Q: The target is the HPr domain-containing protein from Pseudomonadota, and the binder is a nanobody. Residues are numbered sequentially along each chain.
Target sequence: MYGRSAPICFHHRGAGLPFSVTGTDGPGGPSRPLPRIHSGASVKLEREIEVINRLGLHARACASLVKAAVQFSSTIALKHDGQSCDAKSIMGLMMLAATQGTRLTLVVEGEDSQQAVSRIVELFSDRFGEEE
Starting binder sequence: QVQLVESGGGLVQPGGSLRLSCAASGFSDDVILEGWFRQDPGKEREFVAALDPYTGPTAYADSVKGRFTISRDNAKNTLYLQMNNPKPEDTAVYYCARLEDSPGSDYPDDFDYWGQGTQVTVSS

Here is the predicted structure of the unmutated complex.
């Protein structure tokens, strides 16, 4: 059985988080006012990403991801095979054992969720700065 | 800059116990992760255990869970691996490793610093 200290990244789903609005755009046709004028609305976004660097989510890559993820107030999770991991936890990320070619679901919820998604997608696409 | 020195290896009987130490010296940045690895000749290095020294979580390879315990003495800047109930398949050279918060270094190795290793032999 896995150790008690891991996986840290499992219990954020549904844990009282406010319900987010995906596909907020909606109101096309008959124009609907866009949602709140006030900034700070919490938005939940999901995105499919792929691990493309040759070494996958090894310790250095996980450290880079954590360093990026902690810059945002949003909750940031990565999901694989029914497991969910907090991207702000290096131990949780390493326990995903994601290798090159693994597809993950990035789930981000919070006021800065769009910026967080953009940064994380860029980091994966840039192979965490690795040459291969 | 940082030097890691393992000690405590040697010959142990199955079912006994052995404690490995990894003393760190020198200037260092903030430590992100510490761990133990092991390697038989001609094989790839294998993960054994890791510890996040700031927040405390630990992780273990399935093959050692329940038998080995990683821990740290902050005052001595020393990482430990307590090996209880060792088995012949635990025979290997054991290395400690440390990942530090380094500005912008993109290096292909997982960890910044490694010790020279200490041999553990479990008699059969």
């Amino acid at each position: 059985m896995y150790g008690r200290s891991a996986p840290i990244c499992f219990h954020h789903r549904g844990a009282g988080l406010p319900f987010s609005v995906t596909g907020t755009d909606g109101p096309g046709g008959p124009s609907r006012p866009l949602p709140r004028i006030h900034s700070g609305a919490s938005v939940k976004l999901e995105r499919e990403i792929e691990v493309i660097n040759r070494l996958g989510l090894h310790a250095r890559a996980c450290a880079s991801l954590v360093k990026a993820a902690v810059q945002f107030s949003s909750t940031i999770a990565l999901k694989h095979d029914g497991q969910s991991c907090d991207a702000k936890s290096i131990m949780g990320l390493m326990m995903l054992a994601a290798t090159q070619g693994t597809r993950l679901t990035l789930v981000v919820e919070g006021e800065d969720s769009q910026q967080a998604v953009s940064r994380i997608v860029e980091l994966f696409s840039d192979r965490f700065g690795e040459e291969e | 800059q940082v030097q890691l020195v393992e000690s405590g290896g040697g010959l142990v009987q199955p079912g006994g116990s052995l404690r490995l130490s990894c003393a760190a010296s020198g200037f260092s940045d903030d430590v992100i992760l510490e761990g133990w690895f092991r390697q038989d000749p001609g094989k790839e290095r294998e993960f054994v255990a890791a510890l996040d020294p700031y927040t405390g979580p630990t992780a273990y390879a399935d093959s050692v869970k329940g038998r080995f315990t990683i821990s740290r003495d902050n005052a001595k800047n020393t990482l430990y691996l307590q090996m209880n109930n060792p088995k012949p398949e635990d025979t290997a050279v054991y290395y400690c490793a440390r990942l530090e918060d380094s500005p912008g270094s993109d290096y292909p190795d997982d960890f910044d610093y490694w010790g020279q290793g200490t041999q553990v032999t479990v008699s059969s």
Structures and outcomes alike are computed, not measured: each change in binding reflects how a structure prediction model rates that variant's interface. Take p.Asp52Glu and p.Thr58Ser in CDR2 with p.Asp112Ile in CDR3. Does this variant lose or gain affinity relative to the working design?

A: It is predicted to lose affinity, by a plain margin, so the starting binder remains the working design. There, binder Asp52 lightly touches target Ile90 and Met91, Thr58 grazes Met91, and Asp112 forms a salt bridge with target Arg60. The variant gets no reliable placement, so its new contacts can't be read. A likely factor is p.Asp112Ile, since isoleucine has no charge to offer Arg60, but the three substitutions are not separated.

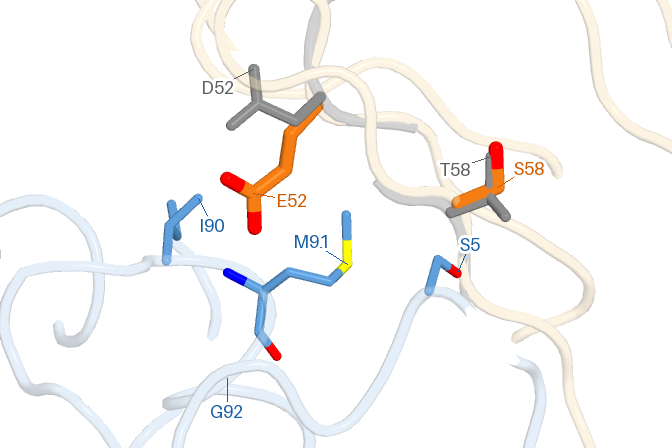
Close-up of p.Asp52Glu and p.Thr58Ser, with the old side chains in gray, the new ones in orange and target residues, including Ile90 and Met91, in blue; the variant is laid onto the earlier pose. In every panel, a dashed line is a polar contact in that particular model; the description keeps to bonds found in a majority of the models.

Q: Choose one label for p.Leu99Met, a single CDR3 substitution: beneficial, detrimental or neutral.

A: Beneficial, and by a large predicted margin; Met99 is carried forward. Leu99 packs against target Ala59. Met99 keeps that contact and adds Arg60. Methionine is also hydrophobic but longer and more flexible, which may help it cover both residues. The binder also settles into a different pose, so this one side chain need not explain the whole gain.

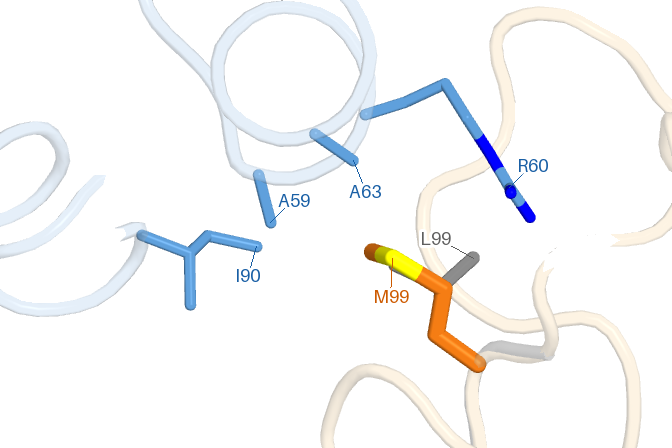
Close-up of p.Leu99Met near target Ala59, Arg60, Ala63 and Ile90, with the old binder laid onto the new pose.

Q: Evaluate p.Leu33Tyr in CDR1 with p.Asp112Phe and p.Tyr113Phe in CDR3: better binder, worse binder or equivalent?

A: A much worse binder, by prediction, and the working design stands. In it, Leu33 packs against target Met94, Asp112 pairs with Arg60, and Tyr113 has no steady contact with the target. The variant's placement is too uncertain to show what replaces these. Phenylalanine, like isoleucine before it, cannot supply the negative charge that faces Arg60, which probably contributes. The share due to Tyr33 is unknown.

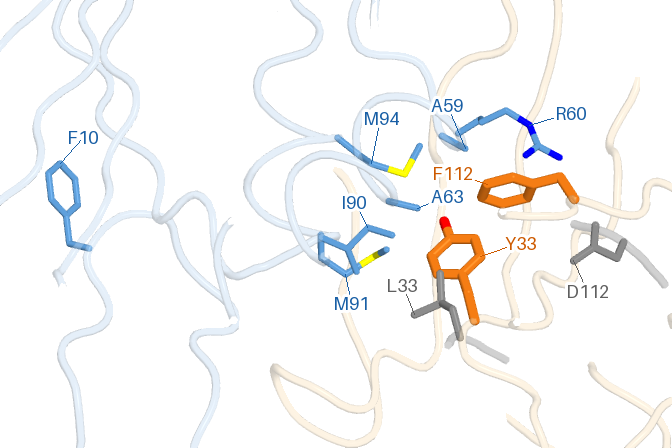
Close-up of p.Leu33Tyr and p.Asp112Phe, with target Arg60, Ile90, Met91 and Met94 among the residues drawn.

Q: Now p.Glu100Asn, p.Ser102Phe and p.Asp106Gly, all in CDR3. Does the variant lose or gain affinity?

A: A large loss of affinity is predicted, and none of the three is kept. The contacts don't explain it. Residue 100 hydrogen-bonds to target Arg60 through its own backbone, and it still does so as asparagine. Positions 102 and 106 have no steady target contact before or after. The pose does change, but which substitution is responsible remains open.

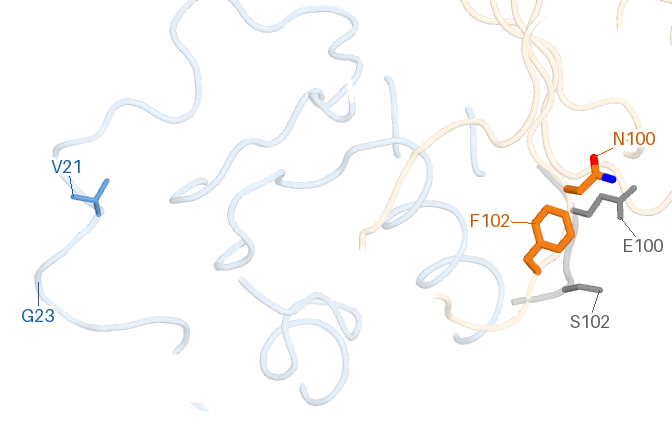
Close-up of p.Glu100Asn and p.Ser102Phe, with target Val21 and Gly23 drawn.

Q: Choose a label for p.Ala50Ser, alone in CDR2: beneficial, detrimental or neutral.

A: Detrimental, with a large predicted drop; Ala50 stays. This small side chain makes only light contact with target Phe10 and Met91. As the only substitution, serine carries the effect itself. Its hydroxyl is polar, and probably a poor match for such hydrophobic neighbors. The variant has no dependable pose in which to check this.

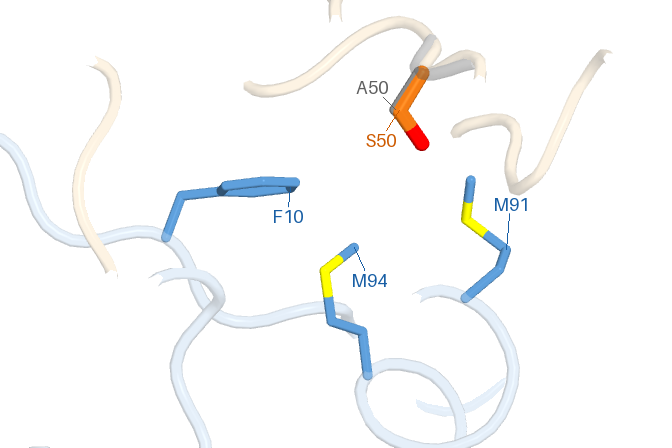
Close-up of p.Ala50Ser beside target Phe10, Met91 and Met94, with the variant laid onto the earlier pose.

Q: Evaluate p.Ala50Thr at the same position: better binder, worse binder or equivalent?

A: Worse again, and by a large predicted margin, so alanine is retained. Threonine adds a methyl group as well as a hydroxyl, yet the prediction is no kinder than for serine. Both residues bring polarity next to Phe10 and Met91, which is the simplest shared explanation. Here too the model finds no trustworthy placement.

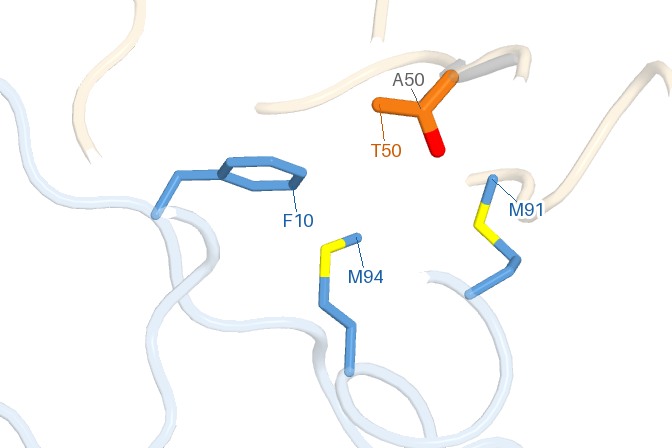
Close-up of p.Ala50Thr beside target Phe10, Met91 and Met94, with the variant laid onto the earlier pose.

Q: Next, p.Glu100Leu, p.Ser105Thr and p.Tyr107His, all in CDR3. Is affinity lost or gained?

A: Affinity is predicted to fall, plainly but not drastically, and the working design is unchanged. Tyr107 starts out packed against target Arg60, Gly129 and Glu130, with its side chain hydrogen-bonded to the backbone of Phe128. His107 has no steady contact. Residue 100 keeps its backbone hydrogen bond to Arg60, and residue 105 touches nothing steadily in either case. As the pose shifts, binder Leu33 gains Ile90 and Phe37 gains Ile8, evidently without making up the difference. Histidine's smaller ring may be part of the problem, though the substitutions came together.

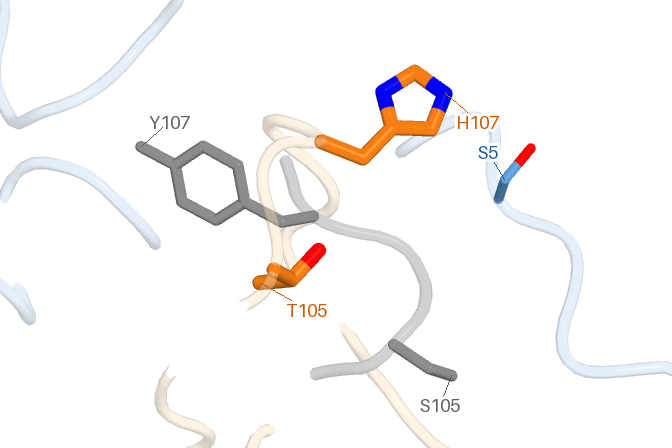
Close-up of p.Ser105Thr and p.Tyr107His, with target Ser5 drawn and the old binder laid onto the new pose.

Q: Choose a label for p.Ala50Leu and p.Ala59Gly in CDR2 with p.Glu100Asp in CDR3: beneficial, detrimental or neutral.

A: Detrimental, by a large predicted margin, and nothing is carried forward. Ala59 packs against target Met91, while Ala50 only grazes Phe10 and Met91. Glycine has no side chain with which to replace Ala59's contact, a plausible cost. With no reliable pose, the result doesn't show whether Leu50 helps or hurts by itself.

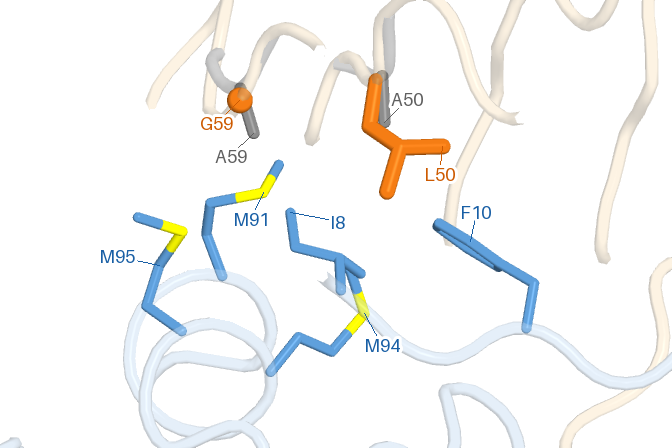
Close-up of p.Ala50Leu and p.Ala59Gly near target Ile8, Phe10, Met91, Met94 and Met95, with the variant laid onto the earlier pose.

Q: Evaluate p.Ala50Phe in CDR2 with p.Glu100Leu and p.Asp110Ser in CDR3: better binder, worse binder or equivalent?

A: A far worse binder is predicted, and the working design holds. Asp110 is one of its busiest residues. It packs against target Phe10, His11 and Ala59; its side chain hydrogen-bonds to His58 and to the backbones of His11, Ala59 and Arg60; and its own backbone bonds to His11 and Arg60. Serine is shorter and uncharged, so it probably can't sustain that network. The variant's pose is too uncertain to confirm this, and Phe50 may share the blame.

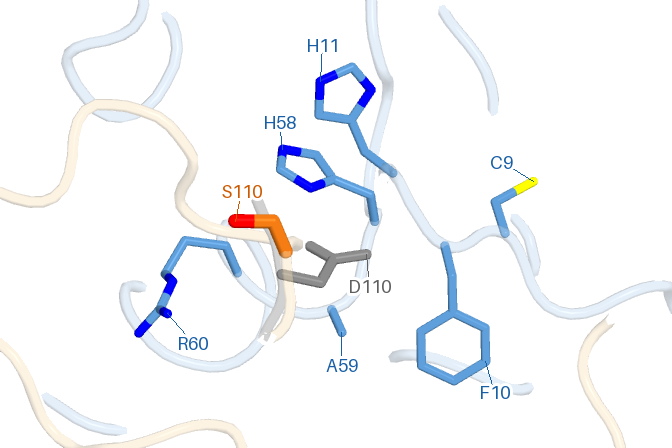
Close-up of p.Asp110Ser, with target Phe10, His11, His58, Ala59 and Arg60 among the residues drawn and the variant laid onto the earlier pose.

Q: What of p.Pro103Tyr, p.Gly104Pro and p.Asp110Tyr in CDR3? Does the variant lose or gain affinity?

A: It is expected to lose a great deal, so Asp110 remains. Positions 103 and 104 have no steady target contact in the working design, whereas Asp110 has the network just described. Tyrosine is bulky and lacks aspartate's charge, so it is an unlikely stand-in. Again no confident placement emerges, and changes to Pro103 and Gly104 could matter without direct contact.

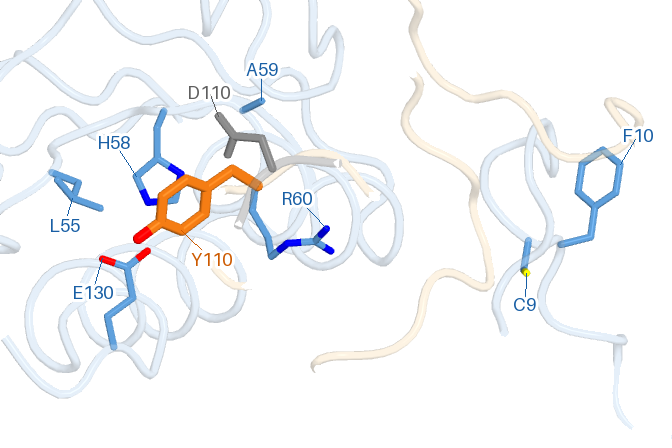
Close-up of p.Asp110Tyr, with target Phe10, His58, Ala59 and Arg60 among the residues drawn.

Q: Choose a label for p.Leu33Thr in CDR1 with p.Ser102Asn and p.Pro108Val in CDR3: beneficial, detrimental or neutral.

A: Detrimental, with a large predicted loss; all three are dropped. Leu33 packs against target Met94, Pro108 packs against Leu55 and Glu130, and Ser102 has no steady contact. Threonine is smaller and more polar than leucine, so it probably suits Met94 less well. The variant's own contacts can't be read, and the substitutions can't be told apart.

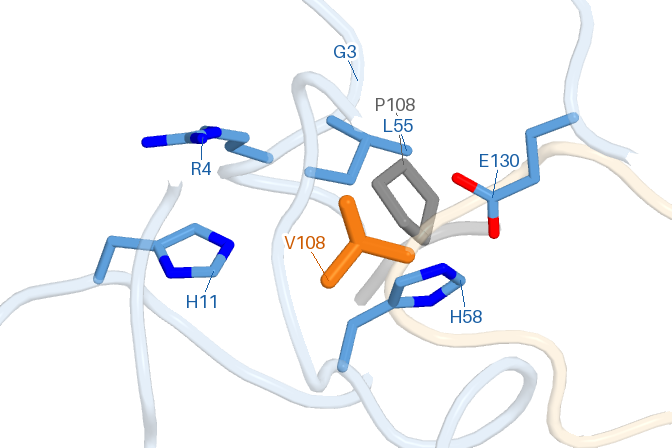
Close-up of p.Pro108Val, with target Leu55, His58 and Glu130 among the residues drawn.

Q: Evaluate p.Ile32Leu in CDR1 with p.Met99Leu and p.Pro103Asp in CDR3: better binder, worse binder or equivalent?

A: A worse binder, by a plain predicted margin, so Met99 stays. Leu32 still packs against target Ala63, as Ile32 does, and residue 103 has no steady contact either way. Leu99, however, only skims Ala59, Arg60, Ala63 and Ile90, where Met99 packs firmly against the first two. The shifted pose brings Phe37, Asp110 and Trp114 into contact with Ile8, but loses Leu33 on Met94, Pro108 on Leu55 and the backbone bond from Glu100 to Arg60. Leucine's shorter reach at 99 fits the earlier single substitution, though it isn't isolated here.

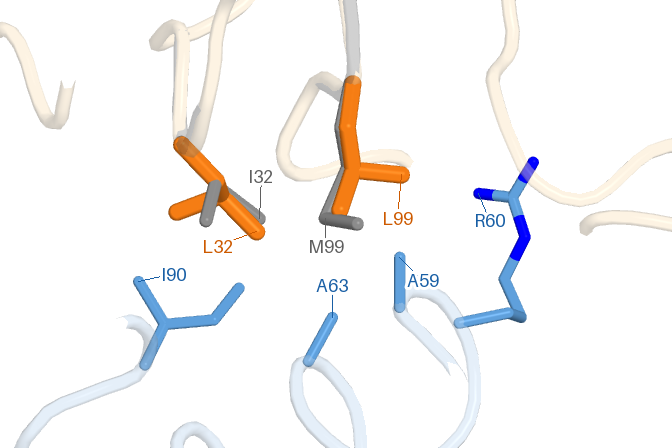
Close-up of p.Ile32Leu and p.Met99Leu near target Ala59, Arg60, Ala63 and Ile90, with the old binder laid onto the new pose.

Q: Now p.Ala50Leu and p.Pro57Glu in CDR2 with p.Phe111Tyr in CDR3. Is affinity lost or gained?

A: A plain gain in affinity is predicted, and all three are carried forward. Leu50 packs against target Met91 and Met94, where Ala50 made only light contact. Glu57 keeps Pro57's packing on Met91 and adds a hydrogen bond to Ser89. Residue 111 trades packing on Phe10 for light touches on Ala59 and Met94. Leucine's larger hydrophobic side chain suits the two methionines, a likely contributor. The pose also changes, so the gain belongs to the set.

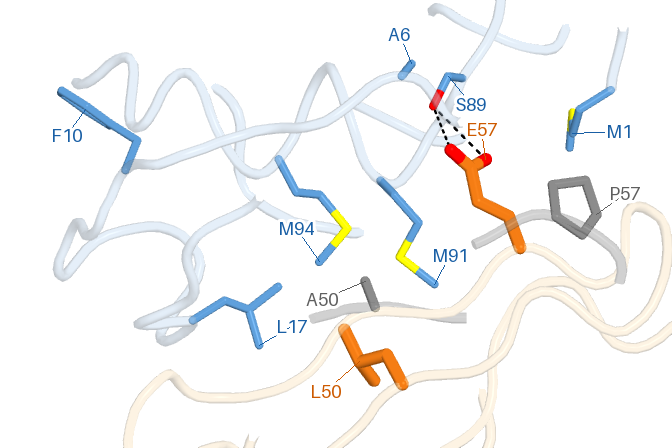
Close-up of p.Ala50Leu and p.Pro57Glu, with target Ser89, Met91 and Met94 among the residues drawn.

Q: Choose a label for p.Asp101Gly, a lone CDR3 substitution: beneficial, detrimental or neutral.

A: Detrimental, and the predicted loss is large, so Asp101 is kept. Aspartate forms a salt bridge with target Lys67; Gly101 merely brushes Ala63 and Lys67. Losing the negative charge opposite a lysine is the likely reason. The pose shifts too: Ile32 gains Val66 and Ile90 and Met99 gains Ala63, while Leu33 loses Met94, Met99 loses Ala59 and Glu100 loses its backbone bond to Arg60.

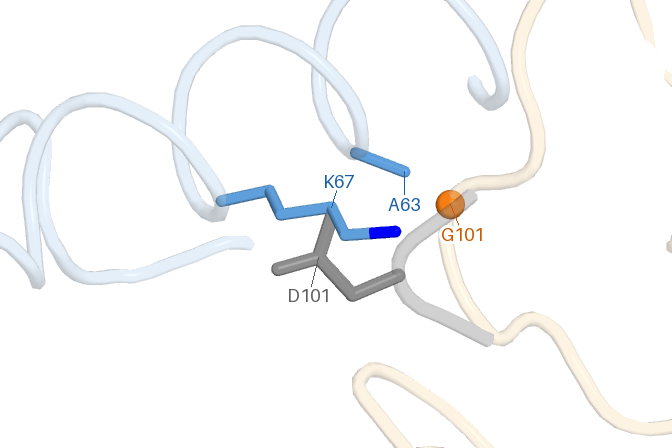
Close-up of p.Asp101Gly near target Ala63 and Lys67, with the old binder laid onto the new pose.

Q: Evaluate p.Tyr54Ser in CDR2 with p.Pro108Tyr and p.Asp109Gln in CDR3: better binder, worse binder or equivalent?

A: A better binder, by a plain predicted margin, and all three are adopted. Residue 54 has no steady contact before or after. Residue 108 moves from packing on target Glu130 to packing on Leu55, and residue 109 keeps its backbone hydrogen bond to Arg60. With the shifted pose, Tyr107 packs against Glu130 and its side chain hydrogen-bonds to the backbone of Glu131. Tyr108's large aromatic side chain may help cover Leu55, but no single substitution can claim the gain.

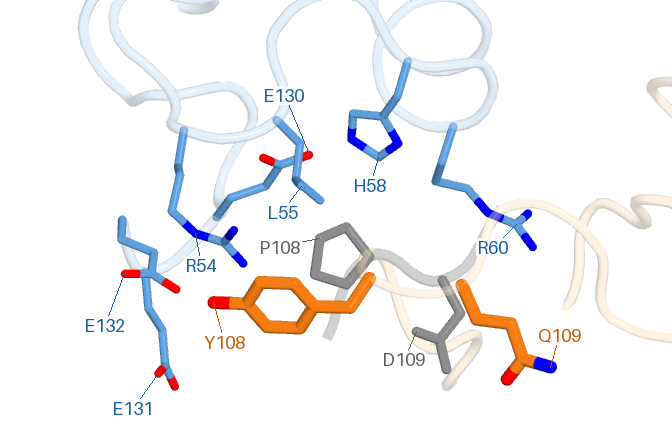
Close-up of p.Pro108Tyr and p.Asp109Gln, with target Leu55, Arg60, Glu130 and Glu131 among the residues drawn.

Q: Which design is the overall best, and how does it compare with the start?

A: The last working design is the best, and it is predicted to bind far better than the starting binder. It carries p.Ala50Leu, p.Tyr54Ser, p.Pro57Glu, p.Leu99Met, p.Pro108Tyr, p.Asp109Gln and p.Phe111Tyr.
Best binder sequence: QVQLVESGGGLVQPGGSLRLSCAASGFSDDVILEGWFRQDPGKEREFVALLDPSTGETAYADSVKGRFTISRDNAKNTLYLQMNNPKPEDTAVYYCARMEDSPGSDYYQDYDYWGQGTQVTVSS

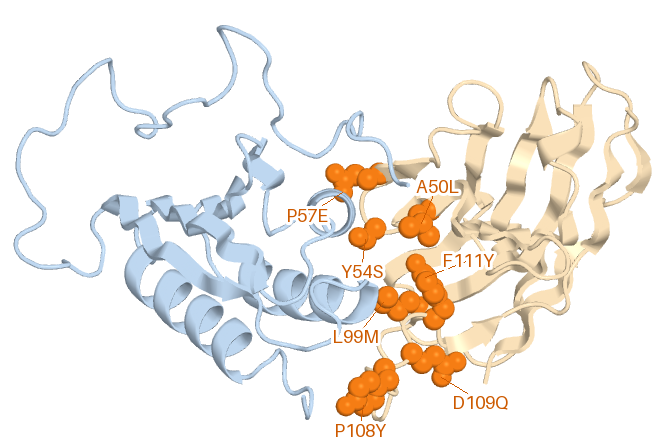
The whole complex, with the target in pale blue, the binder in pale orange and the side chains that differ from the start as orange spheres.

Q: What does this target want from a binder?

A: The predictions favor hydrophobic side chains over its Ile90, Met91 and Met94 surface, and acids facing its basic residues. Leu33 and Leu50 cover the hydrophobic part. At 50, serine and threonine each fail alone, so small polar residues are best avoided. Leucine there appears in one losing set and one winning set, so its benefit may depend on its partners. At 99, methionine is favored over leucine for Ala59 and Arg60.

Asp101 should stay acidic for Lys67, the clearest charge lesson because glycine was tried alone. Asp112 opposite Arg60 and Asp110 around His58 and Ala59 also look worth keeping, though their replacements always came in groups. The same doubt applies to favoring Glu57 near Ser89, Tyr107 by the Glu130 and Glu131 stretch, and Tyr108 on Leu55. Residues 100 and 109 reach Arg60 through their backbones, so those contacts say little about the best side chain. Finally, CDR3 positions without target contact are not automatically free to change: several losing sets included them, for reasons the contacts leave open.